# Designing a minibinder against a Kribbella DUF2188 protein

The target is a DUF2188 domain-containing protein from Kribbella, and the sequence used here may be just one domain of it.

Target sequence: MDDVETYYDDGEWKCRWVNGREPFASGTDMSRLIAQGATVAHWYAVDHIIRDADGAIIERNSYRNAGDCSEPLLDSHRKSATPRRASA

The site combines a helical surface with neighboring strands. The target's helical residues include R32, A35, Q36, T39, V40, H42, W43 and Y44, while F24 and S26 lie in a strand. Large aromatic side chains thus sit close to polar groups. The binder is a helical miniprotein of 93 residues that faces this site mainly with helices 3 and 4.

Starting binder: SPLFSSPRAYVDRIIEIFEERLAKAGPEEWPEIKEEIKELFYEFADVLEEEKPSRAERRAALEAMMELLSRFGNAMDDELFRLFSEVGPQLAA

In silico complex, binder last:
Amino acid sequence: MDDVETYYDDGEWKCRWVNGREPFASGTDMSRLIAQGATVAHWYAVDHIIRDADGAIIERNSYRNAGDCSEPLLDSHRKSATPRRASA
Amino acid sequence: SPLFSSPRAYVDRIIEIFEERLAKAGPEEWPEIKEEIKELFYEFADVLEEEKPSRAERRAALEAMMELLSRFGNAMDDELFRLFSEVGPQLAA
Repeated sequence: MDDVETYYDDGEWKCRWVNGREPFASGTDMSRLIAQGATVAHWYAVDHIIRDADGAIIERNSYRNAGDCSEPLLDSHRKSATPRRASA
Repeated sequence: SPLFSSPRAYVDRIIEIFEERLAKAGPEEWPEIKEEIKELFYEFADVLEEEKPSRAERRAALEAMMELLSRFGNAMDDELFRLFSEVGPQLAA
């Protein structure tokens, strides 16, 4: 499974699979595209490579053991019966 | 019994809501649309836990989540994006 990268190209921040041809996300906010790339890398249990505007790798985060270690962030509040989620 | 026959159908419904209502919605309509989407995310998460879908079913749902991100990732506020990101790991397992 390919790793994910967040990178700058053609005036935008983008996410792609490292060997992919097309980005799957793009936008003007670097922090948002880093979050999107990290999310997808977490889902697929791969590395997330973050490049600066010059193309240099500034960070690499691994989620390859995510299924073992990052247990149930959603479970604690997903099982809550609080009306906040169901009604305004 | 679950609202839809497959986990992917929950995500497809969320995509339909974005397609149909976000293009027409002003700021006044967004809170109601957002609550509908949140309810579908919570029902989706419940189905993943309770119905224990097959790996193939989870992968199909994950592909729909990628479509949702690609088309509407910038339309999610921080709260929706957190829900979106937090339901995904069960799909990859």

All structures and binding effects described here are computed, and none has been measured. Each mutant is made from, and compared with, the parent, meaning the best design so far. Substitutions are always in the binder.

## A61G

Binder A61, in helix 3, has no steady contact with the target. Replacing it with glycine is predicted to boost binding. G61 makes no steady contact either, so although the pose shifts, the contacts do not explain the gain. A61G is carried forward as the new parent.

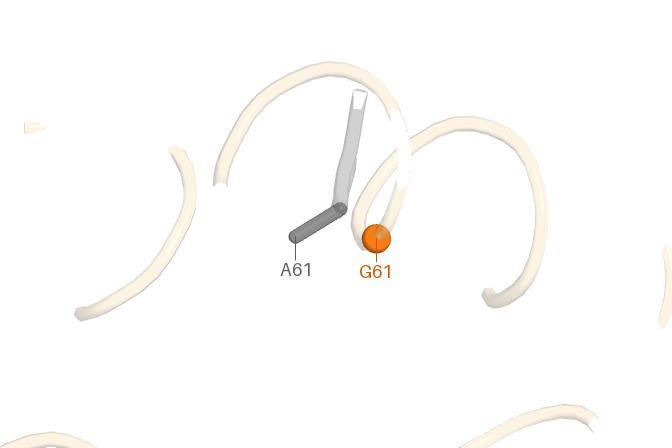
A61G, with no target residue near enough to draw; close-ups show the old side chain in gray, the new one in orange and target residues in blue. In every panel, a dashed line is a polar contact in that particular model; the text goes by what most predictions agree on, which may be fewer bonds.

## F81L

Binder F81, in helix 4, rests against target A35 and Q36. With leucine here, predicted affinity is lower. L81 keeps Q36 but loses A35, the pose shifts, and binder N74 loses a hydrogen bond to target Q36. Leucine is still hydrophobic, but probably cannot cover this stretch of helix as the flat phenyl ring does.

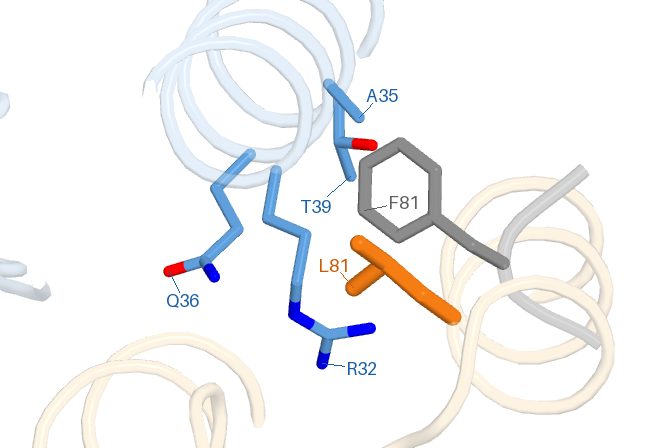
F81L beside target R32, A35, Q36 and T39.

## A45N/L62N

Binder A45, in helix 2, has no lasting target contact, whereas L62, in helix 3, lies against target W43 and Y44. The mutant is predicted to bind far worse. N45 stays clear and N62 touches only Y44. In the shifted pose, binder S85 and P89 also lose their contacts with target W43, and binder N74 its bond to target Q36. A polar amide likely suits these rings poorly, though A45N may contribute.

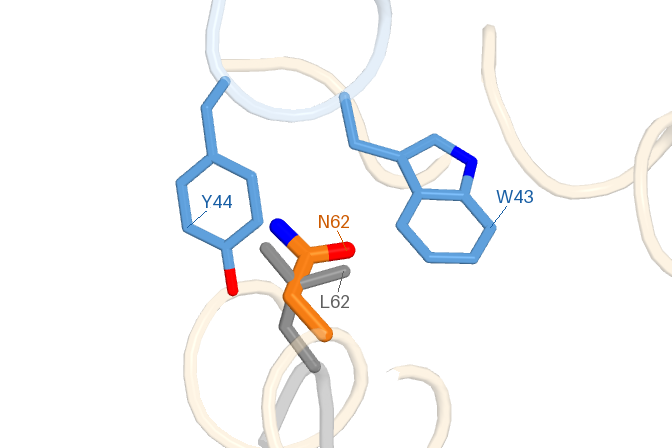
L62N beside target W43 and Y44.

## E35Y/F81M

This mutant changes binder E35, a helix 2 residue without steady target contact, along with F81, which covers target A35 and Q36. The pair is expected to reduce affinity sharply. Y35 gains no contact, and M81 retains only Q36. The pose moves, and binder N74 again loses its bond to target Q36. A flexible chain may be a poor stand-in for the ring, but the two effects cannot be separated.

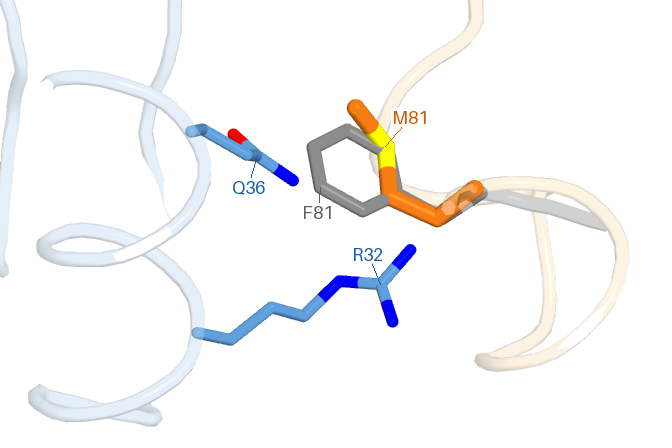
F81M near target R32 and Q36, with the old binder laid onto the new pose.

## S70D

In helix 3, binder S70 hydrogen-bonds to the backbone of target F24. Aspartate here is predicted to diminish binding greatly. No reliable pose emerges, so its contacts are unknown. One plausible reason is that serine's small hydroxyl can donate a hydrogen bond, whereas a carboxylate normally cannot and is costly to bury.

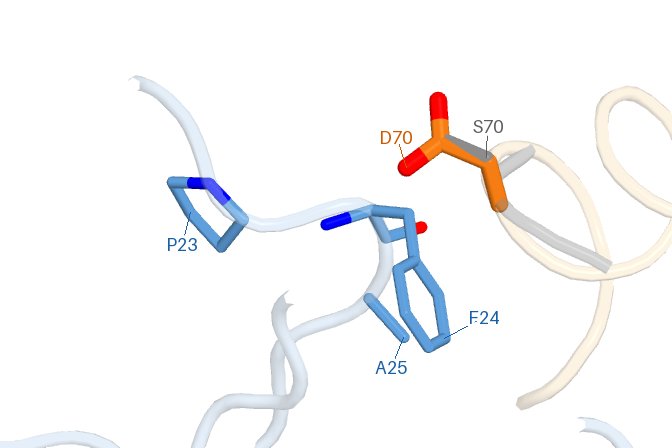
S70D laid onto the parent's pose, near target P23, F24 and A25.

## E39N/F81W

Binder E39, in helix 2, makes no steady target contact, while F81 sits on target A35 and Q36. Predicted affinity is much lower for this mutant. N39 remains out of contact, and W81 touches Q36 and T39 instead of the original pair. As the pose shifts, binder S70 and N74 lose hydrogen bonds to target F24 and Q36, and binder S85 leaves target T39. The indole may be too bulky, though E39N could share the blame.

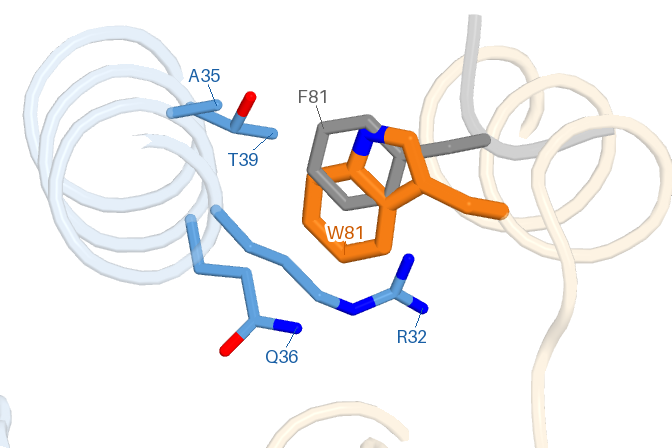
F81W among target R32, A35, Q36 and T39.

## L69K/S85M

Binder L69, in helix 3, nestles against target F24 and Q36. Binder S85, in helix 4, touches target T39 and has a backbone hydrogen bond with W43. The mutant is predicted to bind far more weakly, and it cannot be placed with confidence. Lysine may fit poorly where leucine packed, and methionine may crowd the space around serine; either could be responsible.

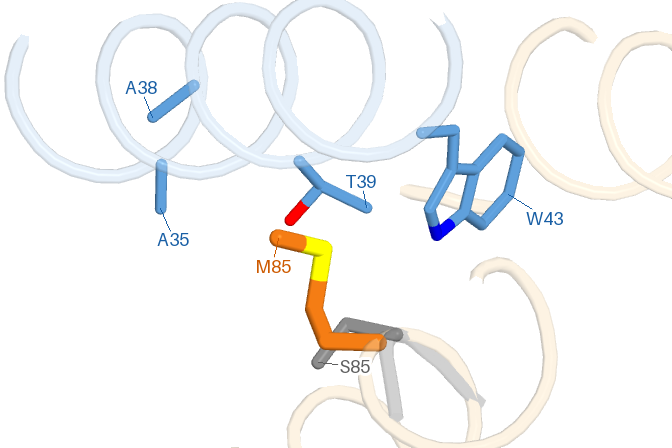
S85M laid onto the parent's pose, near target A35, A38, T39 and W43.

## G88P

Binder G88, in helix 4, only grazes target W43. Proline at this position is expected to reduce affinity severely. The binder adopts a different pose, with P88 just brushing target L73. Proline has no backbone NH and restricts backbone angles, so it may distort a helix that supplies much of the interface.

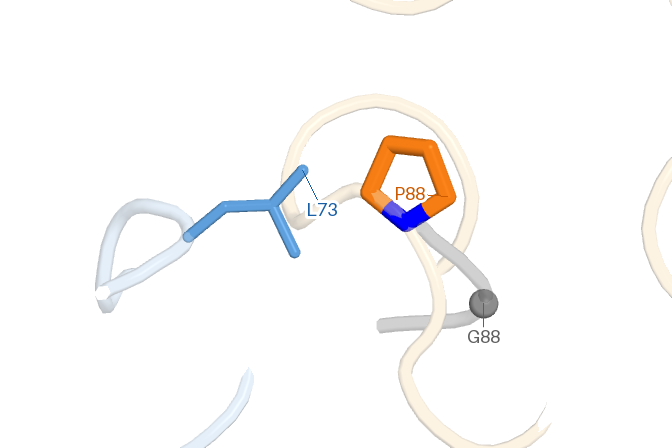
G88P near target L73, with the old binder laid onto the new pose.

## Y42F

Binder Y42, in helix 2, makes only glancing contact with target S76. Without its hydroxyl, the binder is predicted to bind much worse. F42 settles against target L74 in a shifted pose. The contacts offer no clear explanation, and the added hydrophobic contact does not bring a predicted benefit.

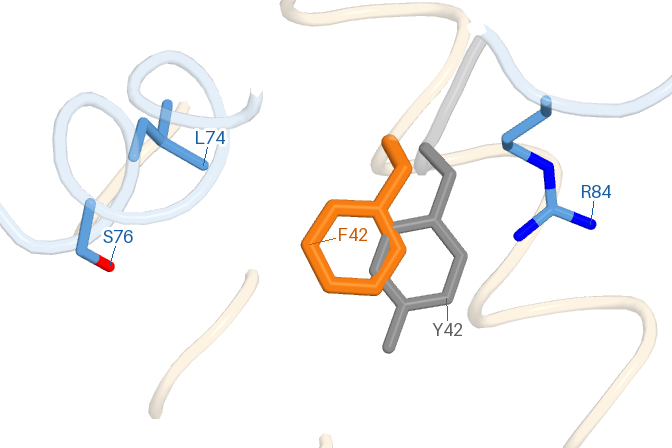
Y42F near target L74, S76 and R84.

## D78Y

Binder D78, in helix 4, forms a salt bridge with target R32. Tyrosine is predicted to diminish binding substantially. Y78 has no steady contact, and the shifted pose takes binder A92 off target W43. Binder Y42, L83 and E86 newly touch target H77, L73 and P72, respectively. These additions apparently cannot compensate for the lost charge pair and packing.

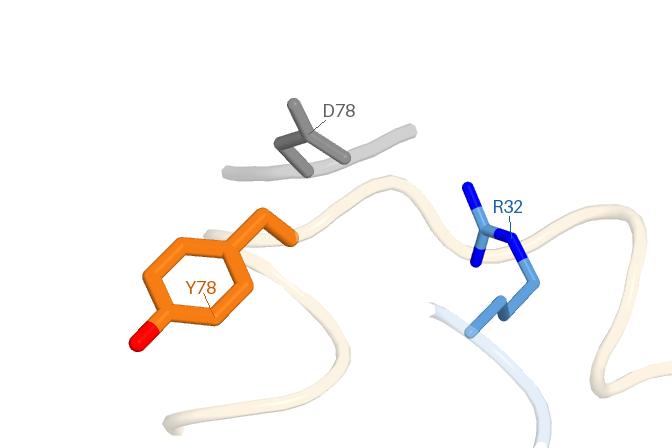
D78Y beside target R32.

## L69F/F81R

Both binder residues touch target Q36, with L69 also meeting target F24 and F81 meeting target A35. Together, the substitutions give a far lower predicted affinity. No trustworthy pose is found. The ring at 69 may not fit leucine's space, and arginine at 81 could be repelled by target R32, but neither idea is tested separately.

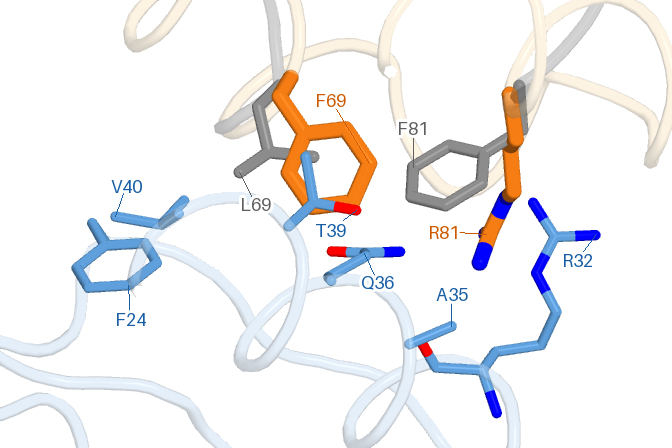
L69F/F81R laid onto the parent's pose, near target F24, R32, A35, Q36, T39 and V40.

## L62V/V87R

Binder L62 leans on target W43 and Y44, and binder V87, in helix 4, lightly brushes target L74. This mutant is predicted to bind much more weakly. Its pose is uncertain. Valine, like asparagine earlier, may lack leucine's hydrophobic reach, although the new arginine could also be at fault.

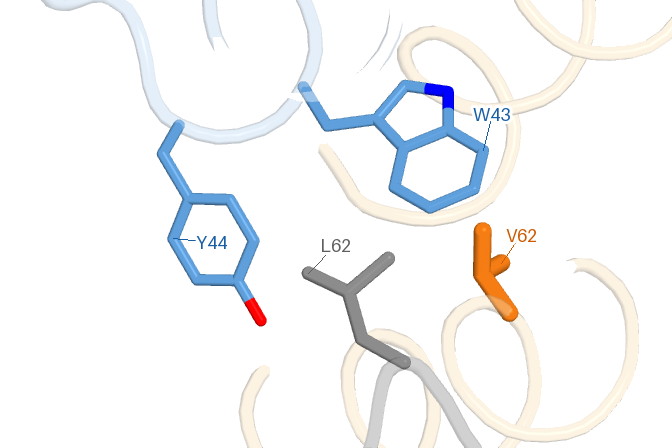
L62V laid onto the parent's pose, beside target W43 and Y44.

## F81Y/L83V

Both positions lie in binder helix 4, where F81 covers target A35 and Q36 and L83 skims target L74. The substitutions are expected to reduce affinity greatly. Y81 now packs against and hydrogen-bonds to target T39, while V83 has no steady contact. The pose shifts, separating binder L69 from target F24 and binder A92 from target W43. The new bond may come at the expense of packing, though valine's low helix propensity could matter too.

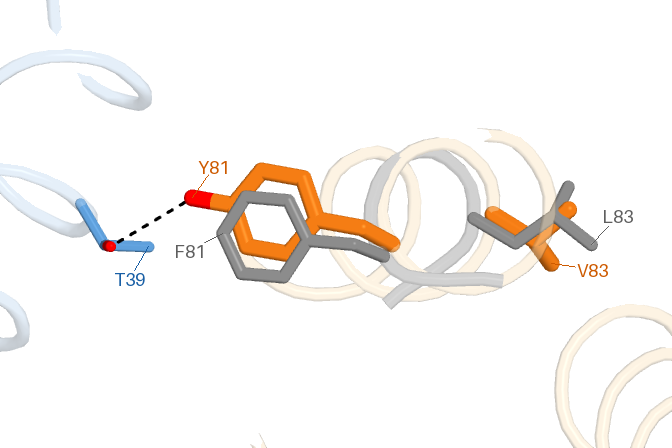
F81Y/L83V near target T39, with the old binder laid onto the new pose.

## E49D/F81W

Here binder E49, in helix 2 and without steady target contact, changes along with F81, the partner of target A35 and Q36. Predicted affinity is far lower. D49 stays clear, and W81 again touches Q36 and T39. Binder S70 trades its original hydrogen bond to target F24 for packing and a bond between backbones. Binder N74 and S85 lose their contacts with target Q36 and T39. Similar losses with different companion substitutions point toward the tryptophan, without isolating it.

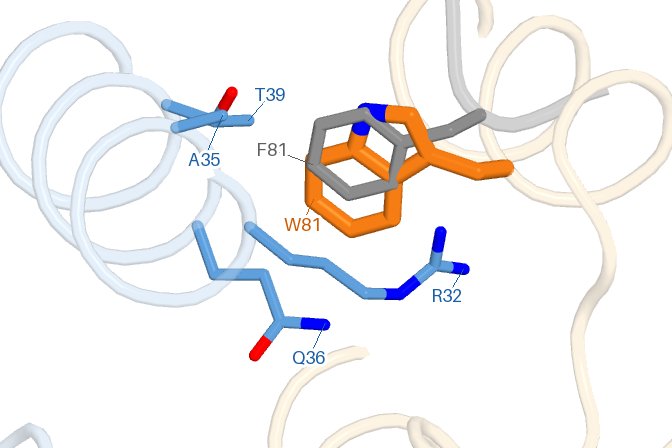
F81W beside target R32, A35, Q36 and T39.

## L69I

Binder L69, which contacts target F24 and Q36, is exchanged for its isomer. The mutant is predicted to bind far worse. As with both earlier mutants at this position, no dependable pose results. Isoleucine matches leucine in size and is similarly hydrophobic, but branches nearer the backbone, suggesting that precise shape matters here.

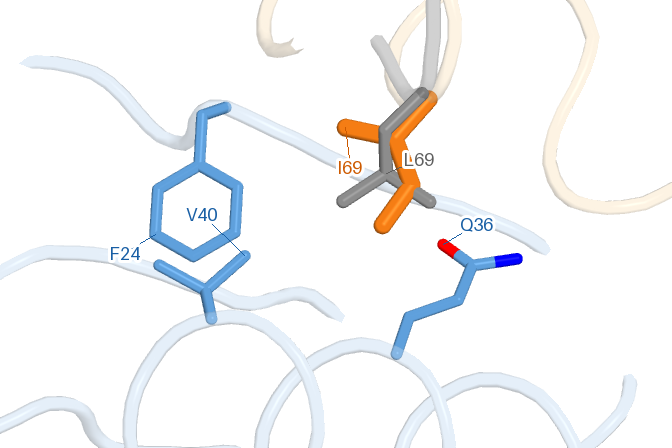
L69I beside target F24, Q36 and V40.

## E39P/P89L

Binder E39, in helix 2, has no steady target contact, and binder P89, in helix 4, touches target W43. This pair is expected to enhance affinity. P39 remains out of contact, while L89 reaches both target H42 and W43. The pose shifts, and binder N74 gains a backbone hydrogen bond with target R32. Leucine probably covers the rings better and favors a regular helix, but E39P may contribute as well. Both substitutions join A61G in the new parent.

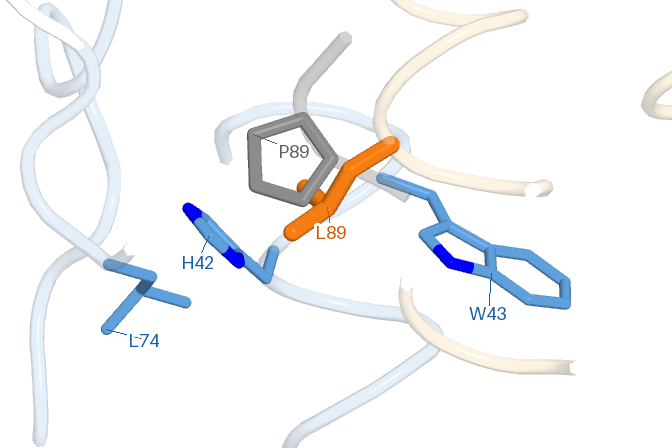
P89L near target H42, W43 and L74.

## M66Y

In helix 3, binder M66 reaches target W17, F24, V40, W43 and Y44. With tyrosine, predicted affinity is about the same. Y66 keeps W17, F24 and V40 and hydrogen-bonds to W17, but gives up W43 and Y44. Binder L69 gains contact with target T39, V40 and W43. Gains and losses seem to cancel, and the parent keeps methionine.

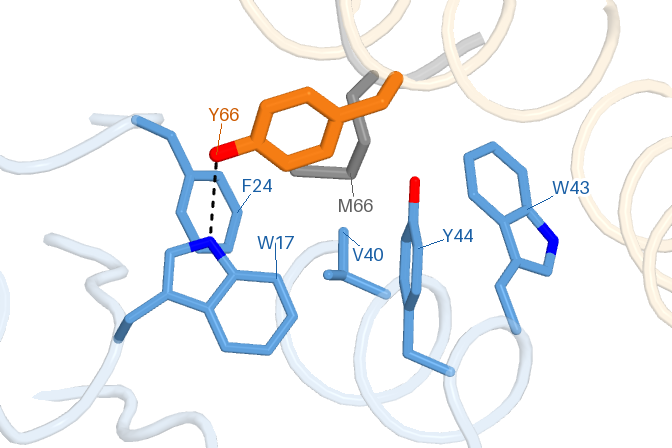
M66Y among target W17, F24, V40, W43 and Y44.

## E86D

Binder E86, in helix 4, is only just in contact with target S87. Shortening it to aspartate is predicted to leave binding essentially unchanged. D86 lies against target L73 and L74, but a carboxylate probably gains little from hydrophobic neighbors. The substitution is not kept.

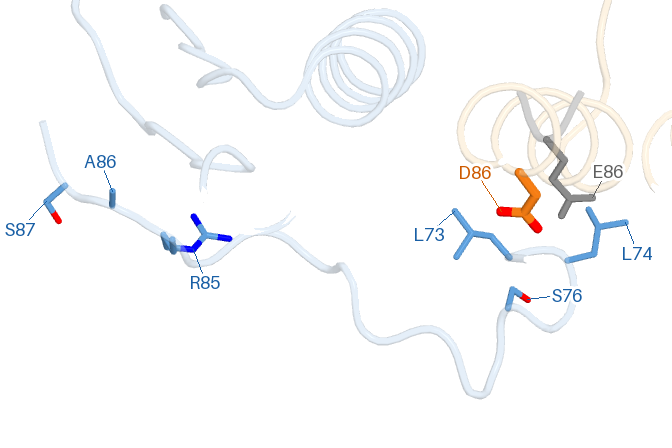
E86D near target L73, L74, S76 and S87.

## The final design

The best design is E39P/A61G/P89L. It is predicted to bind far better than the starting design, and its interface is modelled with confidence.

Final binder: SPLFSSPRAYVDRIIEIFEERLAKAGPEEWPEIKEEIKPLFYEFADVLEEEKPSRAERRAGLEAMMELLSRFGNAMDDELFRLFSEVGLQLAA

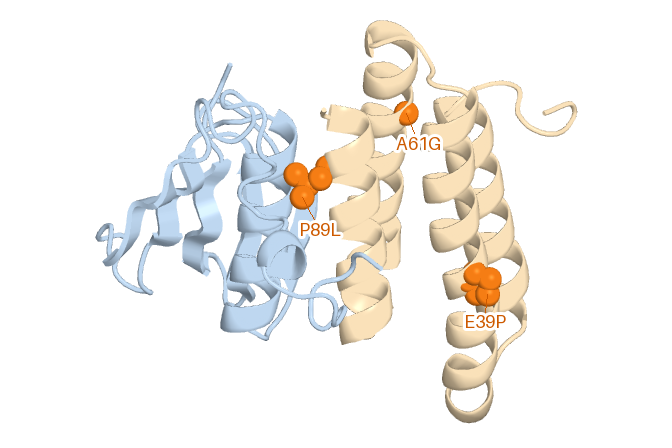
The final complex, with the target in pale blue, the binder in pale orange and side chains that differ from the start as orange spheres.

## What this target wants from a binder

The predictions favor hydrophobic coverage of target W43, supplied by binder L62, M65, M66, F84, L89 and A92. Leucine appears well suited to 62 and 89, although both positions changed only alongside others. Binder position 66 accepts methionine or tyrosine against target W17, F24 and V40. Shape seems more critical at binder 69, where leucine meets target F24 and Q36, and at 81, where phenylalanine spans target A35, Q36 and T39.

Polar contacts complete the modelled interface. Binder S70 bonds to the backbone of target F24, binder N74 to target S26, R32 and Q36, and binder S85 to target T39 and W43. Binder M76 adds a backbone hydrogen bond with target R32. The predictions also favor keeping binder D78, whose acidic side chain can pair with that arginine, and binder Y42 and G61, for reasons the contacts leave open.

In the binder, they argue against aspartate at 70, proline at 88 and even conservative substitutions at 69 or 81. New contacts with the target's P72 to H77 stretch bring no predicted gain in these mutants, so the better-supported course is to preserve the fit around target F24, Q36 and W43.